Mutational analysis of a minibinder against a putative pre-16S rRNA nuclease

The starting design was a 90-residue minibinder directed at the putative pre-16S rRNA nuclease of Prochlorococcus marinus. All structures and binding outcomes described here were computed, and none was measured.

Target sequence: MKYSKPKSKSILSLDIGTKRIGLAYCDSLFITVNILPALRREKNKNEFKTIKSHIKKLNLTGFIVGLPLDDKGRMTSQAFDCKTYGEYLFNELKLPFSFVNEHSSTWESENRFGVKKDKSGLIDSLSAKVILEQWIQEGPELKELMGNKQI

Starting design: NNGANAEISEAEFEELERAVDELLDADPDDPEEIIRLFRKVLEMARRMNVNITRLFFHIAREMRRGGFSEELIEELRRIREAFLEAARQQ

The predicted pose of the binder on its target:
Amino acid sequence: MKYSKPKSKSILSLDIGTKRIGLAYCDSLFITVNILPALRREKNKNEFKTIKSHIKKLNLTGFIVGLPLDDKGRMTSQAFDCKTYGEYLFNELKLPFSFVNEHSSTWESENRFGVKKDKSGLIDSLSAKVILEQWIQEGPELKELMGNKQI
Amino acid sequence: NNGANAEISEAEFEELERAVDELLDADPDDPEEIIRLFRKVLEMARRMNVNITRLFFHIAREMRRGGFSEELIEELRRIREAFLEAARQQ
């Protein structure tokens, strides 16, 4: 019992778009939420190398993936894509993770700080930050590998 | 915005982390000690100018995982609210 470590968790958040992936992360006490440069999605999944590098360098211990639901809370084709990507990423990383439901109206109505056609990926990573902030407040517990309890 | 909190030193972060660990390792059947440790964490967070609301969400999640009662977690939430209110009136 006295060596039962606190479950310090630094969490990576992913906003998975069709072409880019927005990234944000938090510290193990949840007091800061920082963005990372967005990644380009590639057919060969080369961006996984960069994701693994962030996990190692920042000592990240879990991740969350946004699911962009429609105004009625239903899965969209983009949400299915995000779910598929998140499951592939889980199989690669084997870290605790969860999907976080987004309201599509909130996601779209923000108009991303008034910036349209942002090629830098800043808005994608700011969306990942919003997803993480929502998860910190009221998100579901992360799920672990098969054979472990769900958390 | 990006970096809402002032950056704290690594030593300050580790000190805060230790205080949180002490709270989470406390006996769940000793709510008076847990409340005392939580007030200590709140004062440290105030001095360091860190996001107390986010810190509480972290603590609450870990308390649930550790089997602390929801009643105790709710009491800590009320203490945080009173603490923040008192700070606004300085």

The binder sat against a hydrophobic target loop, L29 to I31, using F13, L16, E17 and V20 of helix 1, V50 of a loop, and R54, L55 and H58 of helix 3. Further along helix 3, F57 and R61 met the target helix around I136, while R54 paired with target E133, and R61 and R65 with target E141. Each step mutated the best design so far, termed the incumbent.

Step 1. By the model's reckoning, N2R/L55Y was a far weaker binder than the incumbent. No reliable pose emerged. Binder N2 had made no steady contact, whereas L55 had rested on target L29 and I31. A larger, polar-tipped tyrosine may have fitted that hydrophobic patch poorly, although N2R could not be excluded as a cause.

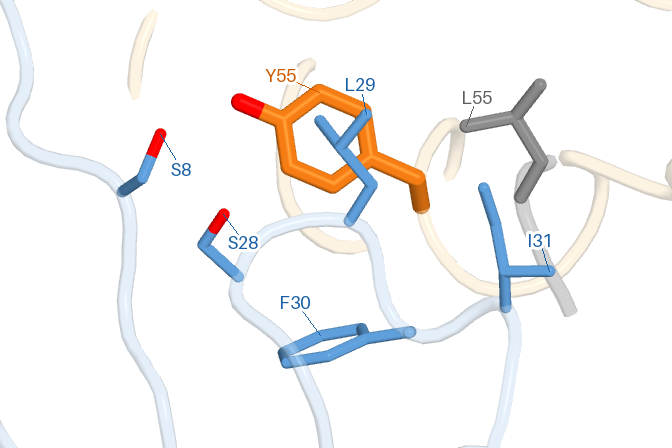
L55Y beside target S8 and S28 to I31, with the old side chain gray, the new one orange and target residues blue. In every panel, a dashed line is a polar contact in that particular model; the discussion ignores those that don't recur across predictions.

Step 2. The L24I/R54K complex was predicted to hold together far less tightly, and its arrangement was uncertain. Binder L24 had only grazed target P6. R54, however, had lain against target F30, I31 and V33, hydrogen-bonded to the I31 backbone and paired with E133. Lysine retains the charge but lacks the broad guanidinium group that probably allowed these simultaneous interactions.

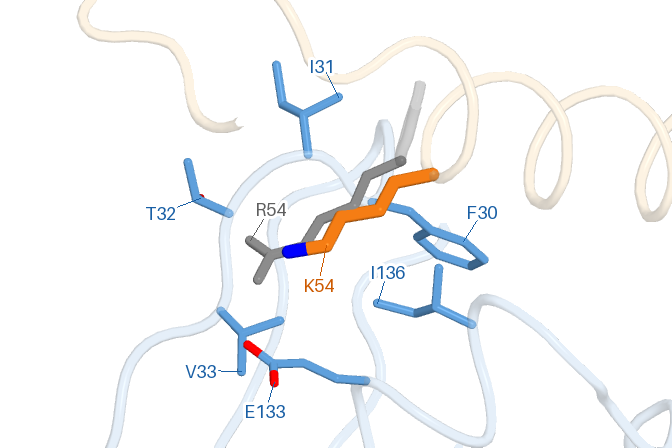
R54K with target F30 to V33, E133 and I136.

Step 3. E17D/R54K/R61H probably left the design binding much less tightly. Binder K54 retained only the salt bridge to target E133, and D17 scarcely reached target L29. H61 still touched target F30 but lost the arginine's E141 salt bridge and its hydrogen bonds to the backbone of W135, I136 and G139. A new contact between binder P28 and target Y3 evidently did not compensate.

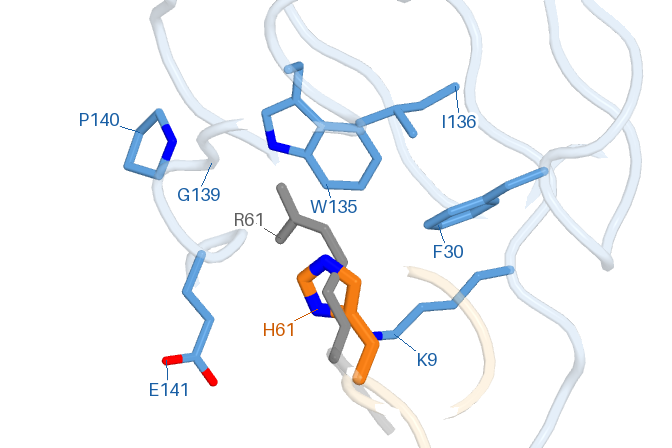
R61H with target F30, W135, I136 and G139 to E141.

Step 4. Checked in silico, I8T/E17K/R61K looked like a downgrade. Binder K61 lay against target F30 and I136 and kept one backbone partner, W135, but no longer paired with E141, suggesting that positive charge alone could not replace arginine. Binder T8 lost a marginal contact with target I31, while K17 stayed on target L29.

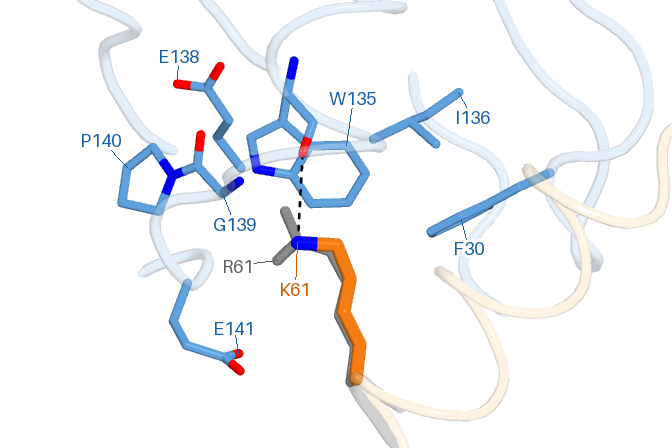
R61K with target F30, W135, I136 and E138 to E141.

Step 5. Following F57Y/H58L/E62M, the design was expected to bind about as strongly as before. Binder Y57 covered target I136 and Q137 as phenylalanine had. L58 stayed against target L29 and F30 but could not hydrogen-bond to the S28 backbone, while M62 gained contact with target P6. Loss and gain may have cancelled, and the incumbent was retained.

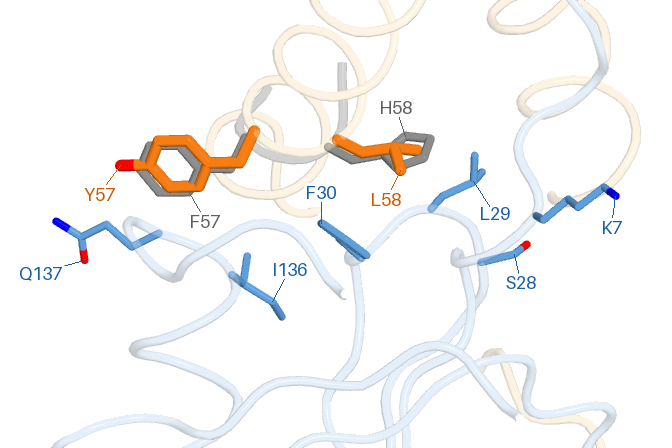
H58L and F57Y with target K7, S28 to F30, I136 and Q137.

Step 6. The computed verdict on R54L/R65K was poorer binding. Binder L54 touched only target I136, giving up the I31 backbone hydrogen bond, the E133 salt bridge and the packing along the loop. Binder K65 lost the pairing with target E141. The shorter side chains apparently could not reproduce either arginine's interactions.

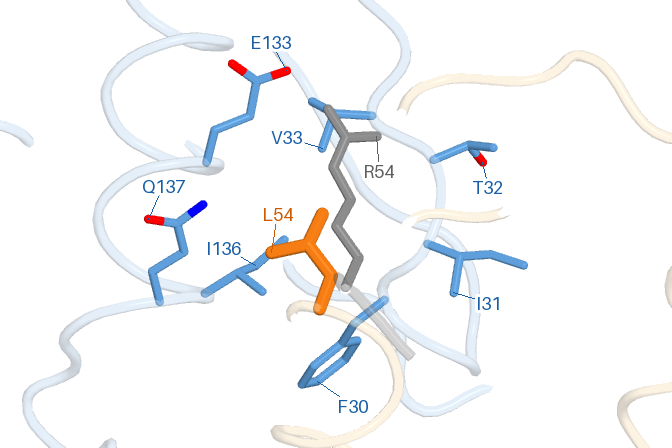
R54L with target F30 to V33, E133, I136 and Q137.

Step 7. The model judged E17K/F57L a weaker binder than the incumbent. Binder K17 still met target L29, and L57 still met target I136 and Q137, so the contacts did not explain the decline. Leucine may simply have covered that helix less fully than an aromatic ring.

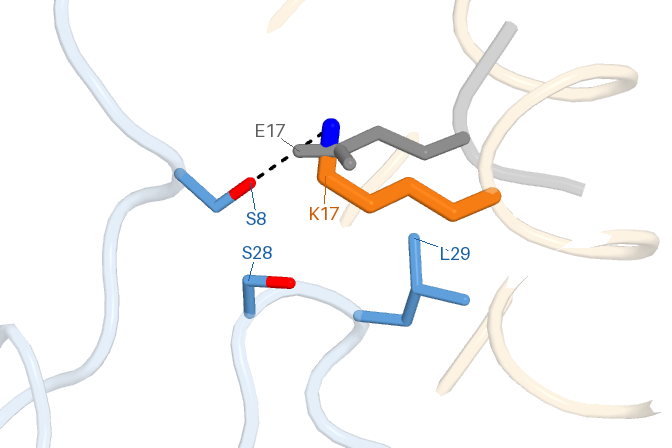
E17K with target S8, S28 and L29.

Step 8. The R18K/V50A/G66M complex was predicted to bind more tightly, and this variant became the incumbent. Where glycine had offered no side chain, binder M66 on helix 3 reached target P6, a plausible source of the gain. Binder A50 remained against target I31, which I8 now also engaged, and position 18 made no steady contact with either side chain.

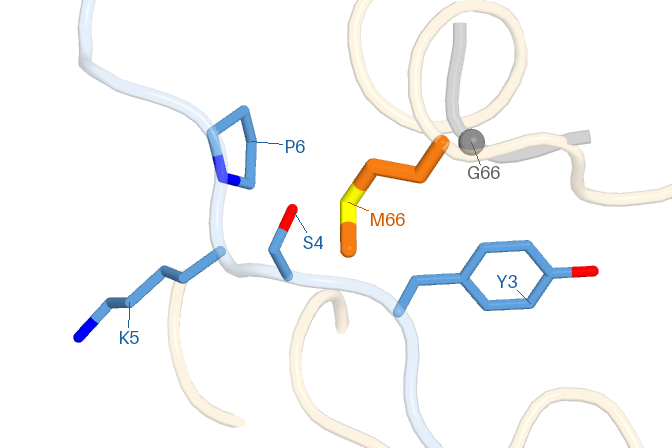
G66M with target Y3 to P6.

Step 9. A19K/F57Y probably left the design binding far less tightly, and the model could not place it with confidence. Binder A19 in helix 1 had made no steady target contact, and F57 had covered target I136 and Q137. Because Y57 had been tolerated in step 5, suspicion fell on A19K, perhaps through an effect on the binder's own fold.

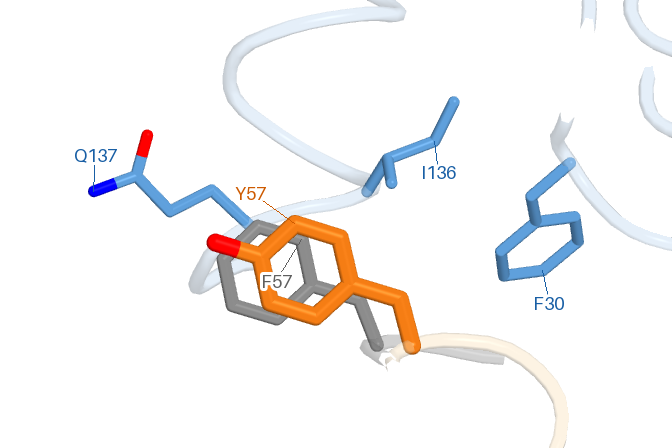
F57Y, laid onto the earlier design's pose, with target F30, I136 and Q137.

Step 10. In silico, A4S/H58Y/E62M looked like an upgrade and was carried forward. Binder Y58 kept histidine's packing on target L29 and F30 and exchanged the S28 backbone hydrogen bond for packing and a hydrogen bond at target S8. Binder M62, L24 and M66 gained contacts along target S4 to P6, although E17 lost a hydrogen bond to target S28 and V20 left target L29. The new serine made no steady contact. Broader coverage of the target's N-terminal segment probably outweighed the losses.

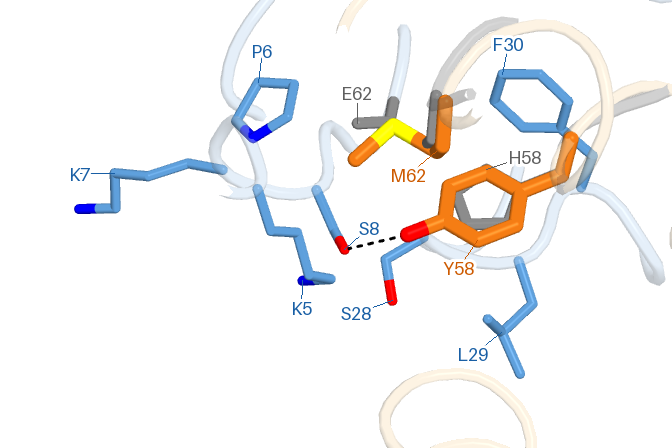
H58Y and E62M with target K5 to S8 and S28 to F30.

Step 11. Following E10P/F13M, the design was expected to bind more weakly. Binder M13 retained the contacts with target D27, L29 and I31, and position 10 remained off the interface. Binder E17 and D25 even gained polar interactions with target S28 and K5, respectively. The cost may therefore have lain in replacing a rigid ring or in introducing proline near the start of helix 1.

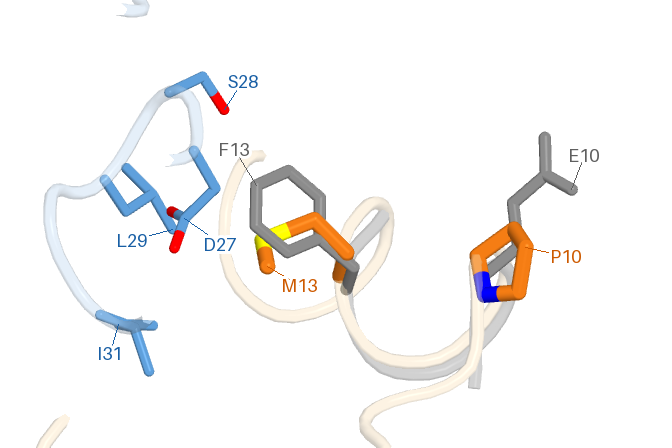
F13M and E10P with target D27, S28, L29 and I31.

Step 12. For I8L/E17K, the prediction was improved binding, and both mutations were kept. Binder L8 stayed on target I31, and K17 settled against target L29, which glutamate had by then only brushed. Binder N5, A6 and E7 engaged target T32 and V33, partly through backbone hydrogen bonds, while F13 left target I31 and Y58 lost its hydrogen bond to target S8. E17K had also appeared in two weaker variants, so the gain may have come from I8L repositioning the binder's N-terminal loop, though neither mutation was tested alone.

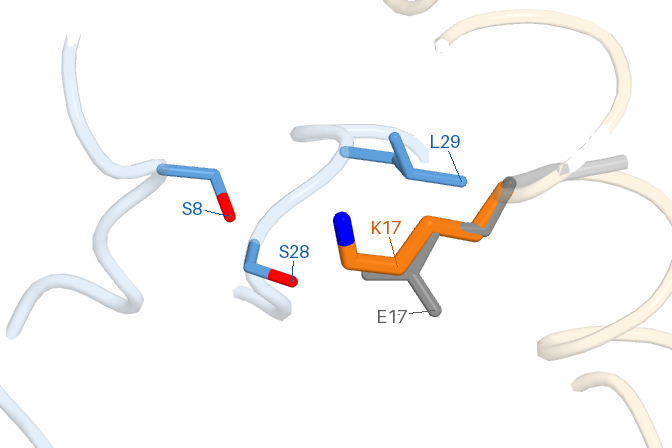
E17K with target S8, S28 and L29.

Step 13. By the model's estimate, E7Y/D25F/Y58K was a much weaker binder than the incumbent. It yielded no dependable pose. The mutations replaced binder residues that had touched target T32, paired with K5, and covered S8, L29 and F30, respectively. A lysine at position 58 might also have been repelled by nearby target K9.

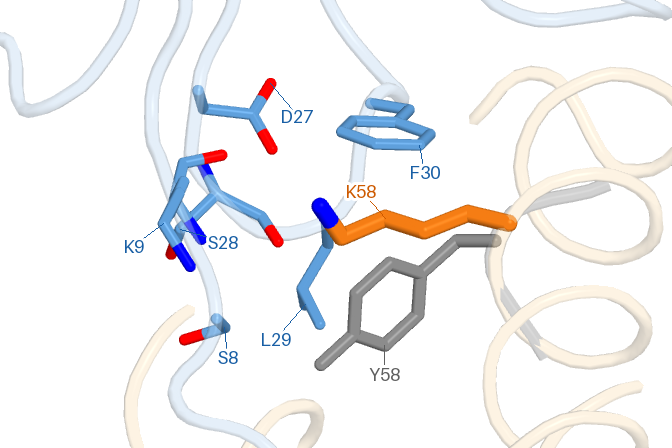
Y58K, laid onto the earlier design's pose, with target S8, K9 and D27 to F30.

Step 14. The D25N/M62Q/M66Q complex was modelled as binding less tightly. None of the new amides made steady contact. Binder D25 had paired with target K5, M62 had touched P6, and M66 had lain along K2 to P6 with a backbone hydrogen bond to Y3. Contacts with target T32 also lapsed, though binder L55 gained one with target L29. Hydrophobic packing and charge pairing thus seemed to secure the target's N-terminal segment together.

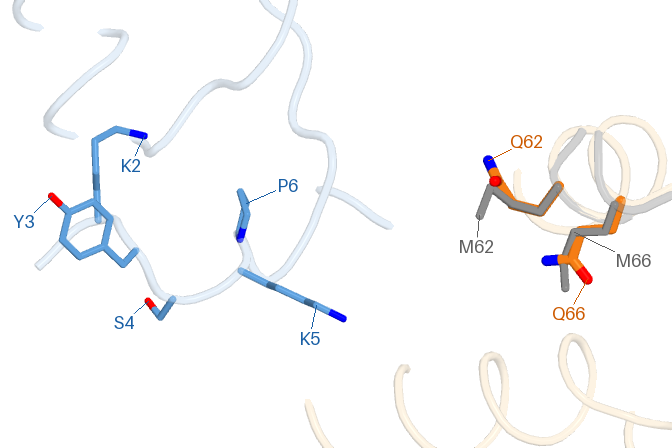
M66Q and M62Q with target K2 to P6.

Step 15. D21W/D25Q/F57N probably left the design binding far less tightly, with no clear pose. Both binder aspartates had formed salt bridges with target K5, which neutral replacements could not do. The small, polar N57 also seemed a poor match for target I136, but the contributions could not be separated.

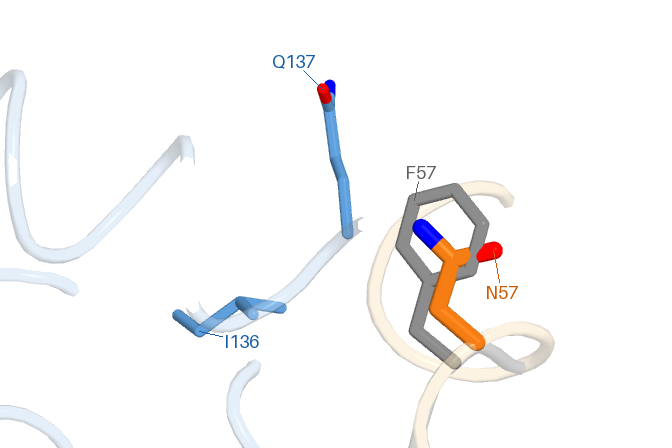
F57N with target I136 and Q137.

Step 16. Assessed in silico, F57Y/R65Q made little difference to binding, and the incumbent stood. Binder Y57 again preserved the contacts with target I136 and Q137. Q65 remained against target P6 and E141, replacing the salt bridge with a hydrogen bond. Removing a positive charge near target K9 may have offset that exchange.

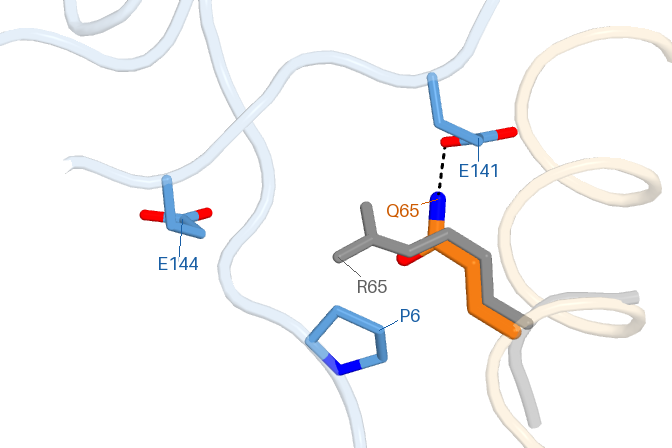
R65Q with target P6, E141 and E144.

Step 17. Following L8F/D25I/Y58R, the design was expected to bind far more weakly. Binder R58 kept contact with target L29 and F30 and hydrogen-bonded to the K7 and S28 backbone, but brought positive charge close to K9. Binder I25 lost the salt bridge to target K5. Although F8 reached target I31 and T32, and other packing was gained on I31 and L29, binder A6 and E7 left T32. Unfavorable electrostatics plausibly contributed to the decline.

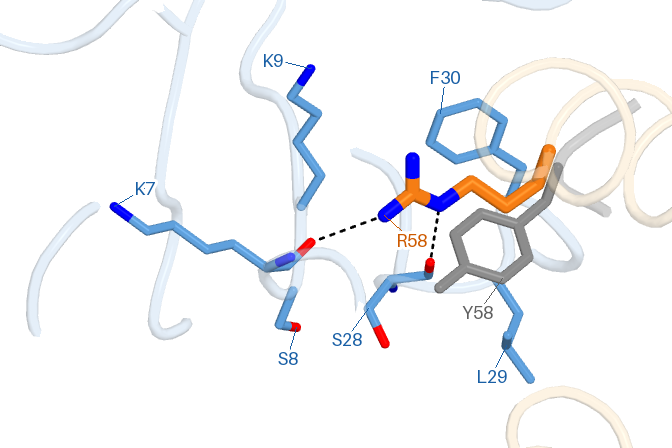
Y58R with target K7 to K9 and S28 to F30.

The best design was that of step 12, carrying A4S/I8L/E17K/R18K/V50A/H58Y/E62M/G66M. It was predicted to bind far better than the starting design, with a confidently modelled interface.

Final design: NNGSNAELSEAEFEELKKAVDELLDADPDDPEEIIRLFRKVLEMARRMNANITRLFFYIARMMRRMGFSEELIEELRRIREAFLEAARQQ

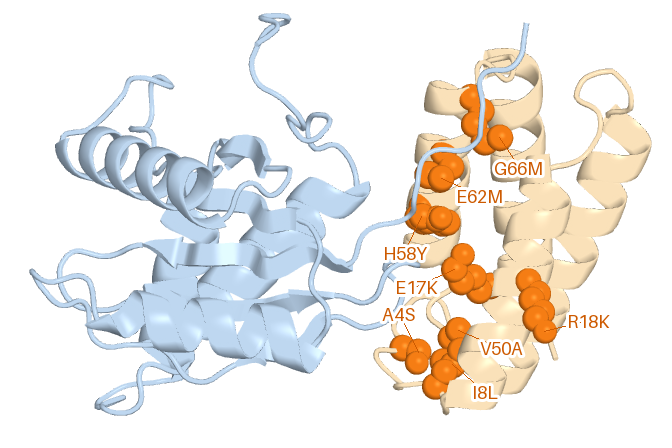
The final complex, with the target pale blue, the binder pale orange and side chains that differ from the start shown as orange spheres.

Because mutations always came in groups, preferences at single positions remained inferences. The predictions favored a binder with arginines at 54 and 61, each combining packing on target F30, backbone hydrogen bonding and a salt bridge, to E133 and E141 respectively. Around target L29 to I31 they favored hydrophobic L8, F13 and L55, with tyrosine at 58, and over target I136 an aromatic ring at 57. The target's N-terminal segment was best served by methionines at 62 and 66 and by aspartates at 21 and 25 facing its K5, whereas position 65 tolerated glutamine. The predictions argued against shortening either central arginine, placing positive charge at 58 near target K9, removing the acidic partners of target K5, or substituting polar amides for the side chains at 57, 62 and 66.